Researcher: The target is a phage gp6-like head-tail connector protein from Gammaproteobacteria: MVTLEQVKFQCRIEHEDEDALLAGYMAAARDHIQQHIDRTIYELAVPEDDEYGVIDNASIDQATLLIVGHWYAHREAVSESSMIEVPMGAKALLQPYRRMGT

The starting design is an 86-residue minibinder: HLSPEEYARYIAFSNLLAITLGEALNELIAYYDENGLEFTLDLQDYVFMRMYEAFEEAFENFETDEETEAYLNEKKDELVEEIKAQ

Folding the sequences together gives this model.
Amino acid sequence: MVTLEQVKFQCRIEHEDEDALLAGYMAAARDHIQQHIDRTIYELAVPEDDEYGVIDNASIDQATLLIVGHWYAHREAVSESSMIEVPMGAKALLQPYRRMGT
Amino acid sequence: HLSPEEYARYIAFSNLLAITLGEALNELIAYYDENGLEFTLDLQDYVFMRMYEAFEEAFENFETDEETEAYLNEKKDELVEEIKAQ
């Protein structure tokens, strides 16, 4: 699971002034990843009745960091349309986890 | 395209890529910060592209996590030193 401290290191942020913005980006990135792979991400265990669930892992974590870093770097221009954009590296890391037929 | 065994290996190797990519980025971000240099998104994309190429080569040439981890770490170290020399 990605932490706020990891995000701040990645974005070279040494203050607390944007913690709420970053937390919002982290939540949005998680939602965007789940939509992209068409699966629900679980922290500990996949429920038996969710055939397509996935446990959080290094690839999802790194994709999250890349997405949040991308949105933060473009934060003056970030809107609904801008938050649809994800970096090529994030898509590549998520490709193995995409549900068949998506 | 991929068989179940190939797909399981692809997943395992992709996790190794993510780990080594993260290590490369963390090291370079720290280096650039220490030296007053700007670590750009273009440079980040370049690092990703180089590590992804190494991952693809590993997937084509190796069967085990151990071989792949060693290869990706070697390519990570080479790339980090190459970029620091620029």

How does it sit on the target?

Modeller: Every structure and binding effect here is a computational prediction, with no experimental measurement behind it. The binder's first helix supplies most of the interface. Its Y7, Y10, I11 and L17 cover target L93, P96 and Y97, while its S14 backbone and N15 hydrogen-bond to target S59 and Y97 respectively. Binder A18 and I19 rest on target A58. Farther along, binder N26 and I29 meet target F9, and D33 forms a salt bridge with target R12. From the second helix, L41, Q44, F48 and Y52 reach target A73, L66, G89 and A92. This design is our initial reference, the best so far against which a variant is judged.

Researcher: What happens with L21K in the first helix, plus L41Q and Y52F in the second?

Modeller: The variant is predicted to bind much more weakly. Binder L21 grazes target Q62 and L93, L41 rests on target A73, and Y52 on target A92. The variant has no reliable placement, so its contacts are unknown. Making two leucines polar may cost hydrophobic packing.

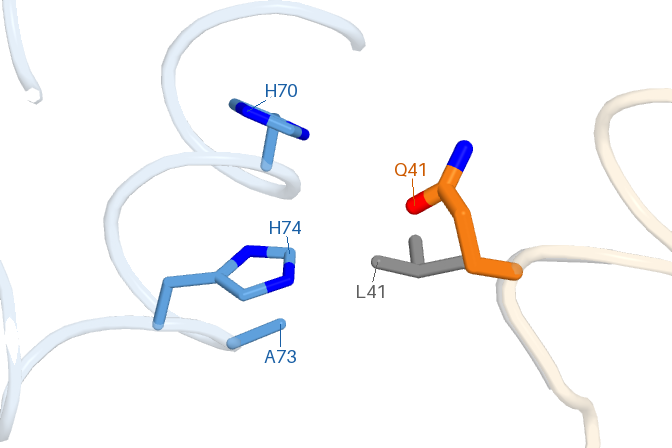
L41Q overlaid on the reference pose near target H70, A73 and H74, with the old side chain gray, the new one orange and target residues blue. Each close-up shows one of several predicted models, with close polar atoms joined by dashes; the text goes by what most predictions agree on, which may be fewer bonds.

Researcher: And N15F, A18T and A30F, all in the first helix?

Modeller: Together they are predicted to be very harmful, and no dependable pose emerges. Phenylalanine cannot keep N15's hydrogen bond to target Y97. The larger replacements for A18, against target A58 and S59, and A30, beside target F9, may also crowd the interface.

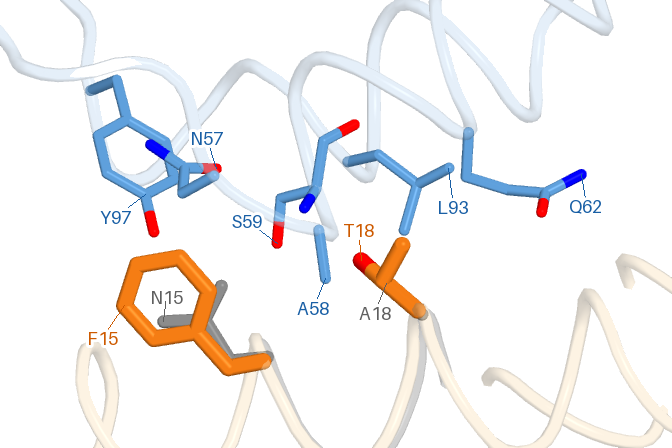
A18T and N15F overlaid on the reference pose, with target A58, S59 and Y97.

Researcher: How about G22Q, D33N and L41F?

Modeller: This variant is predicted to bind far more weakly, with its position unresolved. Neutral asparagine gives up D33's salt bridge to target R12, while the other mutations add bulk near target Q62 and A73. Any of these could be responsible.

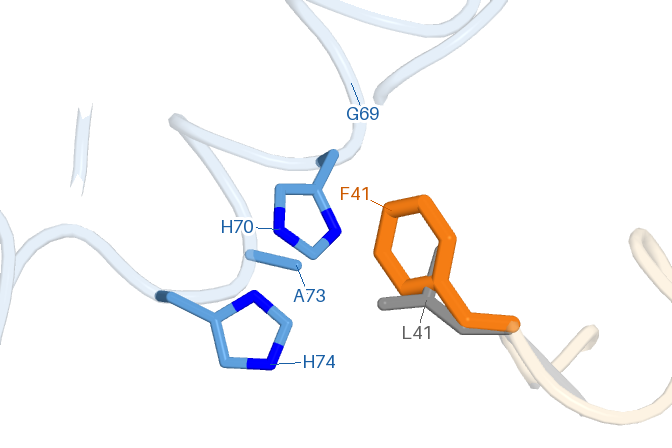
L41F superimposed on the reference pose beside target H70, A73 and H74.

Researcher: What do N15E and I19E do?

Modeller: The pair is predicted to be strongly harmful. In the reference, N15 bonds to target Y97 and I19 lies against target A58. The new contacts are uncertain, but two carboxylates a helical turn apart may repel each other and be costly to shield from water.

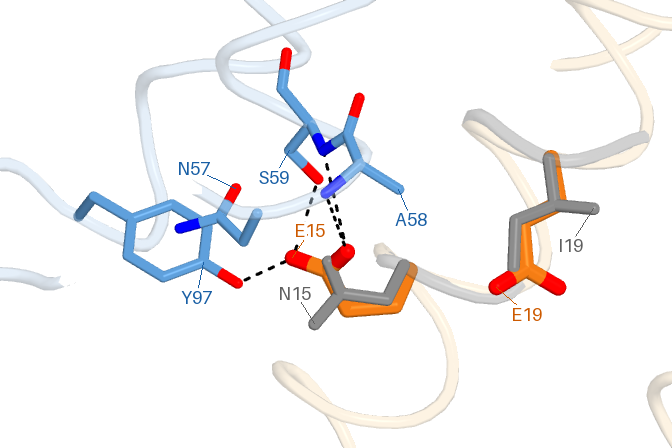
N15E and I19E with target A58, S59 and Y97.

Researcher: And S14I with I29Y?

Modeller: That combination is predicted to bind much more weakly and has no trustworthy pose. Binder S14 bonds to target S59 through its backbone, and I29 nestles against target F9, Q10 and R12. A branched side chain at the first site or an aromatic ring at the second may fit poorly.

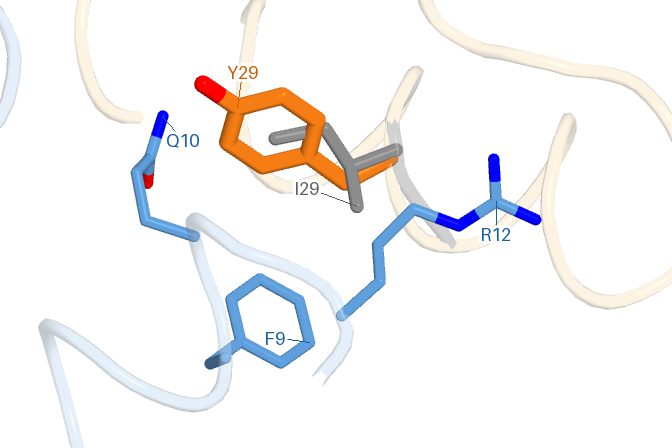
I29Y overlaid on the reference pose near target F9, Q10 and R12.

Researcher: What about N15L and A18F?

Modeller: They are predicted to be very harmful, leaving the binding mode unclear. Leucine has no polar group to offer target Y97. Binder A18 fits against target A58 and S59 with just a methyl group, so a phenyl ring plausibly needs more room than exists.

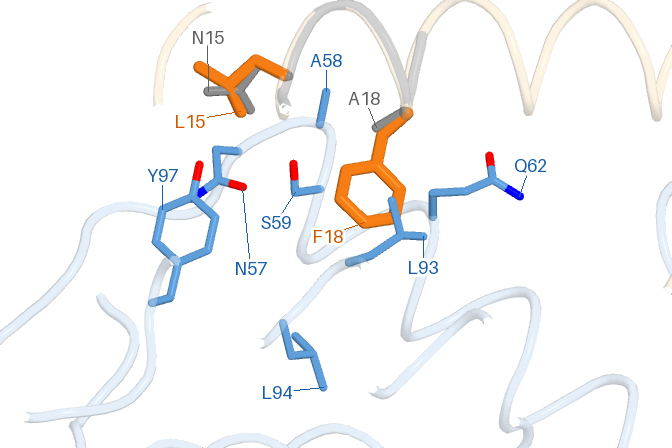
A18F and N15L superimposed on the reference pose, with target A58, S59 and Y97.

Researcher: How do I11M and N26Y fare?

Modeller: The variant is predicted to bind far more weakly. Yet M11 keeps isoleucine's contacts with target P96 and Y97, Y26 still meets target F9, and binder Y7 gains packing against target P96. The contacts do not explain the loss.

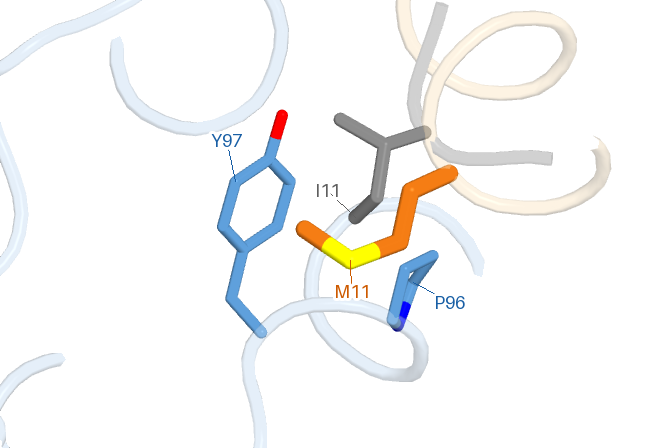
I11M beside target P96 and Y97.

Researcher: What follows from G22H, A30V and F48L?

Modeller: The set is predicted to be highly harmful, with no settled placement. Binder G22 and A30 only brush target Q62 and F9, and may lack space to grow. Leucine might also cover target G89 and A92 less well than the flat ring of F48.

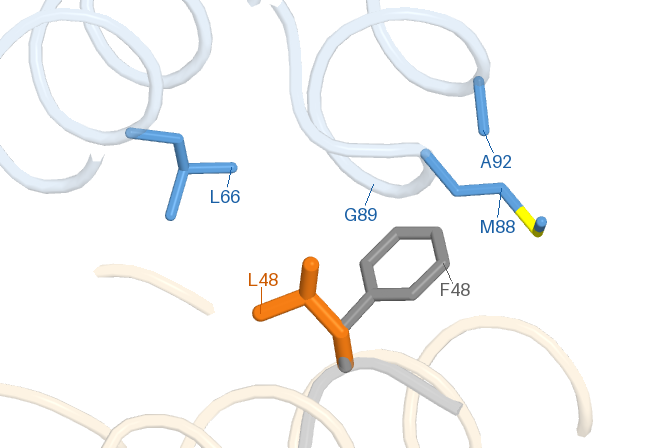
F48L with target L66, M88, G89 and A92.

Researcher: And A18G, I29R and D65E?

Modeller: This variant is predicted to bind much more weakly and cannot be placed reliably. Glycine removes the methyl facing target A58 and S59 and tends to loosen helices. Arginine replaces I29's packing with a positive charge near target R12, possibly causing repulsion. Binder D65, in the third helix, has no stable target contact.

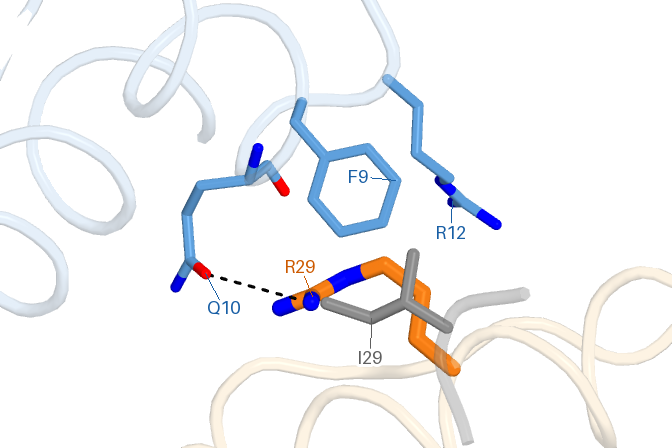
I29R beside target F9, Q10 and R12.

Researcher: What about L21A and L41F, with E38D in a loop?

Modeller: They are predicted to be very harmful, and the pose is uncertain. Binder L21 only skims the target and E38 has no lasting contact. Shortening L21 might weaken the binder's own packing, or F41 might fit poorly against target A73. Neither variant containing L41F isolates it.

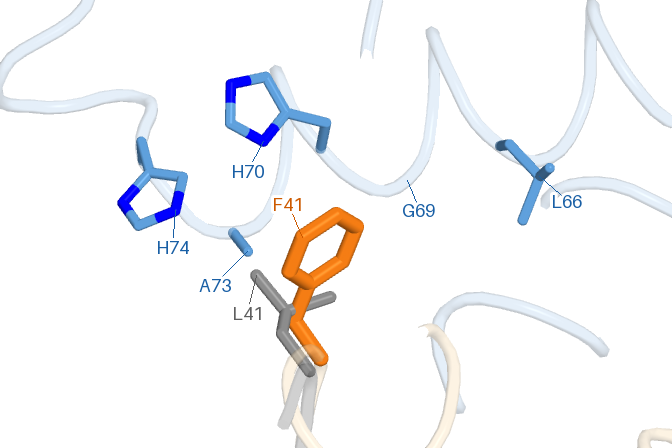
L41F with target L66, H70, A73 and H74.

Researcher: What do S14N and D65N do?

Modeller: This variant is predicted to bind more tightly and becomes the reference. N14 keeps the backbone hydrogen bond to target S59, adds bonds to S59 and the backbone of target L93, and lies against target P96. Binder Y7 also gains packing on P96, while D33 loses packing on target R12 but keeps its salt bridge. An amide can both donate and accept hydrogen bonds, which seems to suit this site. N65 makes no steady contact, so N14 is the likelier cause, though the two are not separated.

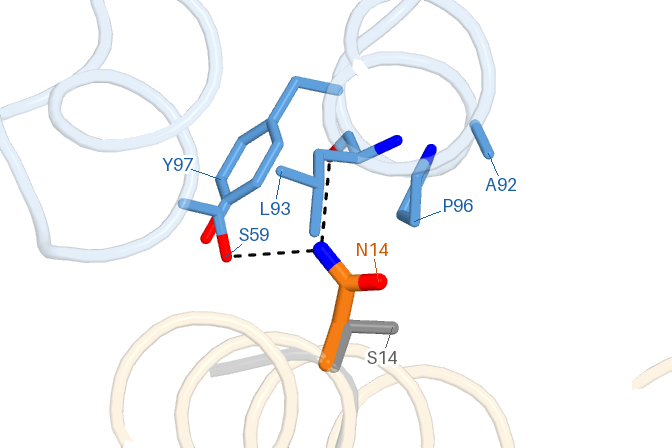
S14N among target S59, L93 and P96.

Researcher: How about A8E, E38D and E53D?

Modeller: They are predicted to be helpful, and all three join the reference. Binder positions 8 and 53, in the first and second helices, have no persistent target contact before or after, and loop position 38 grazes target R12 either way. The contacts leave this gain unexplained.

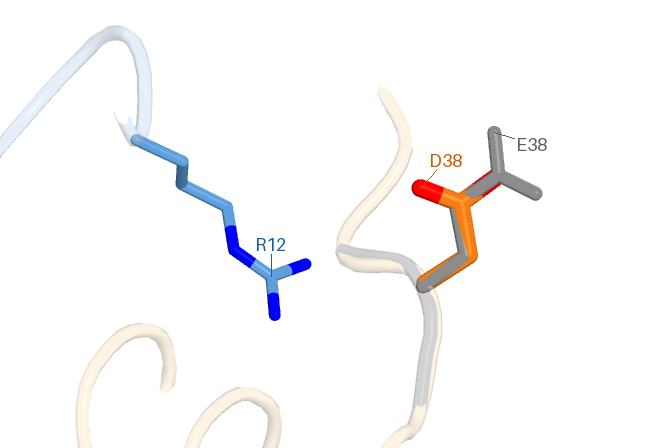
E38D near target R12.

Researcher: And N14W, A18I and I29D?

Modeller: The variant is predicted to bind far more weakly, with no credible pose. Tryptophan is unlikely to reproduce N14's bonds to target S59 and L93, isoleucine may crowd target A58, and aspartate offers little hydrophobic surface to target F9.

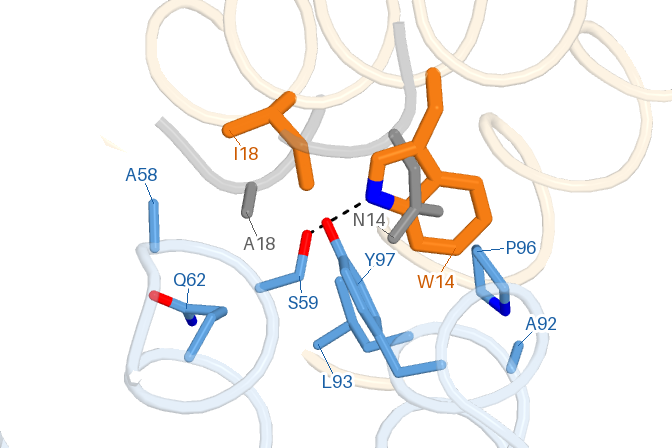
N14W and A18I with target A58, S59, L93 and P96.

Researcher: What happens with H1S, N15D and D77E?

Modeller: The result is predicted to bind more tightly, so all three carry forward. By this stage N15 bonds to target S59, its backbone and Y97. D15 keeps the bonds to both side chains but loses the backbone one, and binder F48 loses contact with target M88. A carboxylate may accept stronger hydrogen bonds from those two hydroxyls. Binder positions 1 and 77 have no steady target contact, but could contribute indirectly.

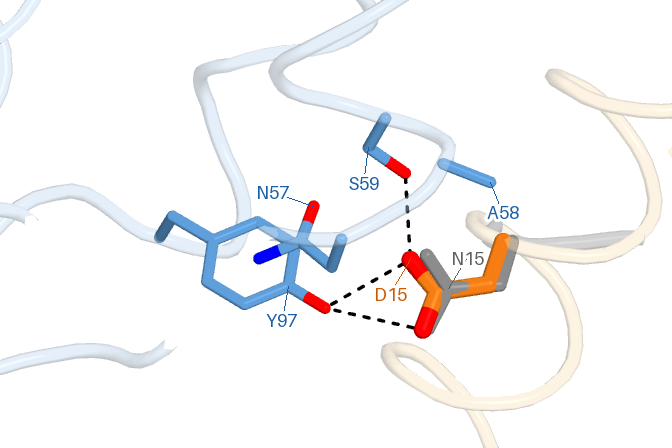
N15D beside target S59 and Y97.

Researcher: How do N14D, L41V and F48V fare?

Modeller: Together they are predicted to be very harmful. D14 still bonds to target S59 and touches L93 and P96, but loses the bond to the L93 backbone, probably because aspartate lacks the amide's donor. V48 meets target L66 instead of G89 and A92, and binder I19 loses its packing on target A58. Binder position 41 skims target A73 and H74 before and after. The losses may add up.

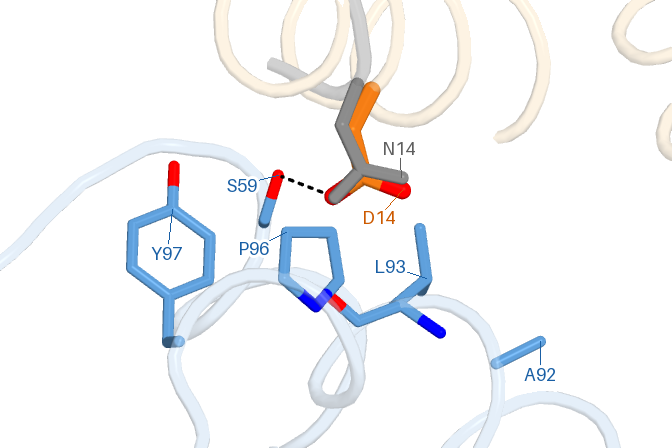
N14D among target S59, L93 and P96.

Researcher: What about A18G, I29Y and D33E?

Modeller: That variant is predicted to bind much more weakly, and its contacts cannot be assigned. Glycine removes A18's side-chain packing on target A58 and S59, and tyrosine may overfill I29's site by target F9. Glutamate keeps D33's charge, but its extra length could upset the balance between attraction to target R12 and repulsion from target E14.

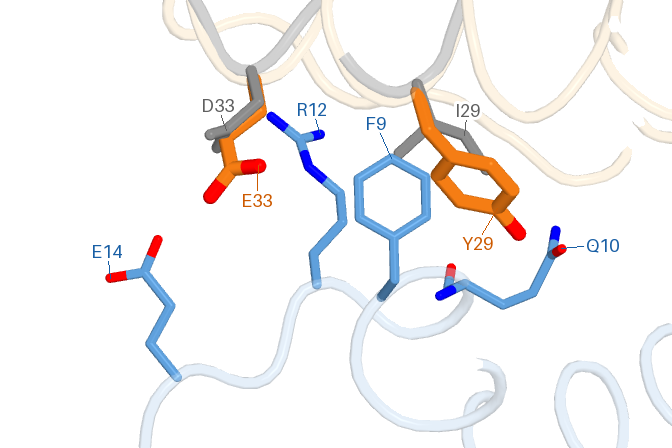
I29Y and D33E overlaid on the reference pose, with target F9, R12 and E14.

Researcher: And D15L, A18E and F48P?

Modeller: These are predicted to be severely harmful, with no clear docking position. Leucine forfeits D15's bonds to target S59 and Y97, and glutamate puts a large charged group by target A58. Proline removes the ring covering target G89 and A92 and may kink the binder's second helix.

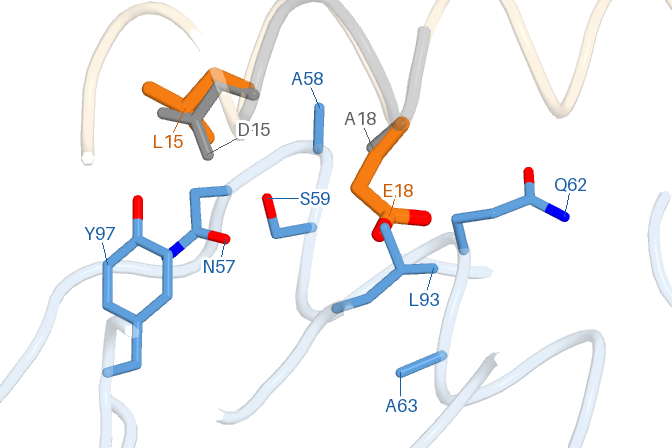
A18E and D15L superimposed on the reference pose near target A58, S59 and Y97.

Researcher: What do N14S, D15L and I29Y do?

Modeller: The variant is predicted to bind far more weakly and lacks a reliable pose. Serine probably gives up N14's added bonds to target S59 and L93, leucine cannot replace D15's hydrogen bonds, and tyrosine again adds bulk near target F9.

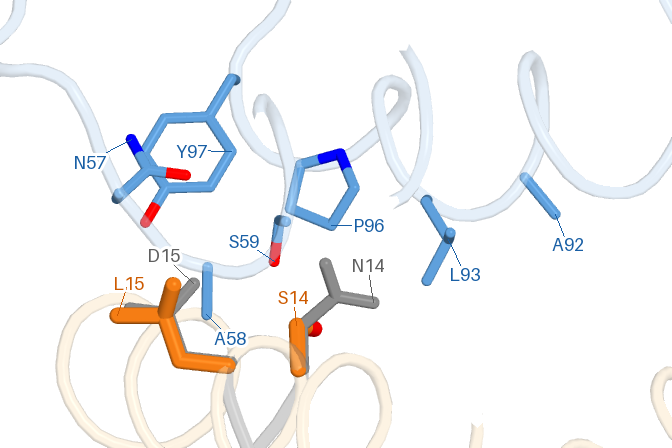
D15L and N14S overlaid on the reference pose, with target S59, L93 and Y97.

Researcher: Which design comes out best overall?

Modeller: The one carrying H1S, A8E, S14N, N15D, E38D, E53D, D65N and D77E. It is predicted to bind much more tightly than the start, with a confidently modelled interface.

Its sequence is: SLSPEEYERYIAFNDLLAITLGEALNELIAYYDENGLDFTLDLQDYVFMRMYDAFEEAFENFETNEETEAYLNEKKEELVEEIKAQ

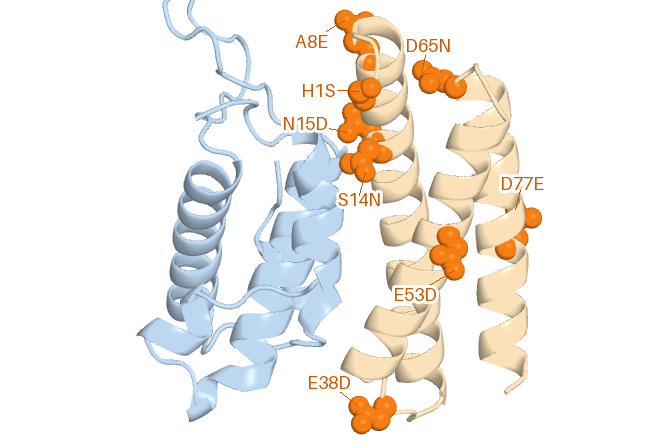
The whole final complex, with the target pale blue, the binder pale orange and side chains that differ from the start as orange spheres.

Researcher: So what does this target want from a binder?

Modeller: The predictions favor a helix with short polar side chains at two neighbouring positions: an amide at 14 linking target S59 to the L93 backbone, and aspartate at 15 facing target S59 and Y97. Around them, they favor binder Y7, Y10, I11 and L17 over target L93, P96 and Y97, with a small alanine at 18 and a hydrophobic residue at 19 against target A58.

Farther along, the favored design keeps N26 and I29 on target F9, with D33 and the L37 backbone engaging target R12. Its Q44 bonds to target Q10, and aromatic rings at 48 and 52 cover the small target residues G89 and A92.

The predictions argue against hydrophobic residues at binder positions 14 and 15, aspartate at 14, enlarging or removing the side chain at 18, tyrosine or charge at 29, and losing the ring at 48. Every variant combines mutations, so these preferences for single positions remain inferences.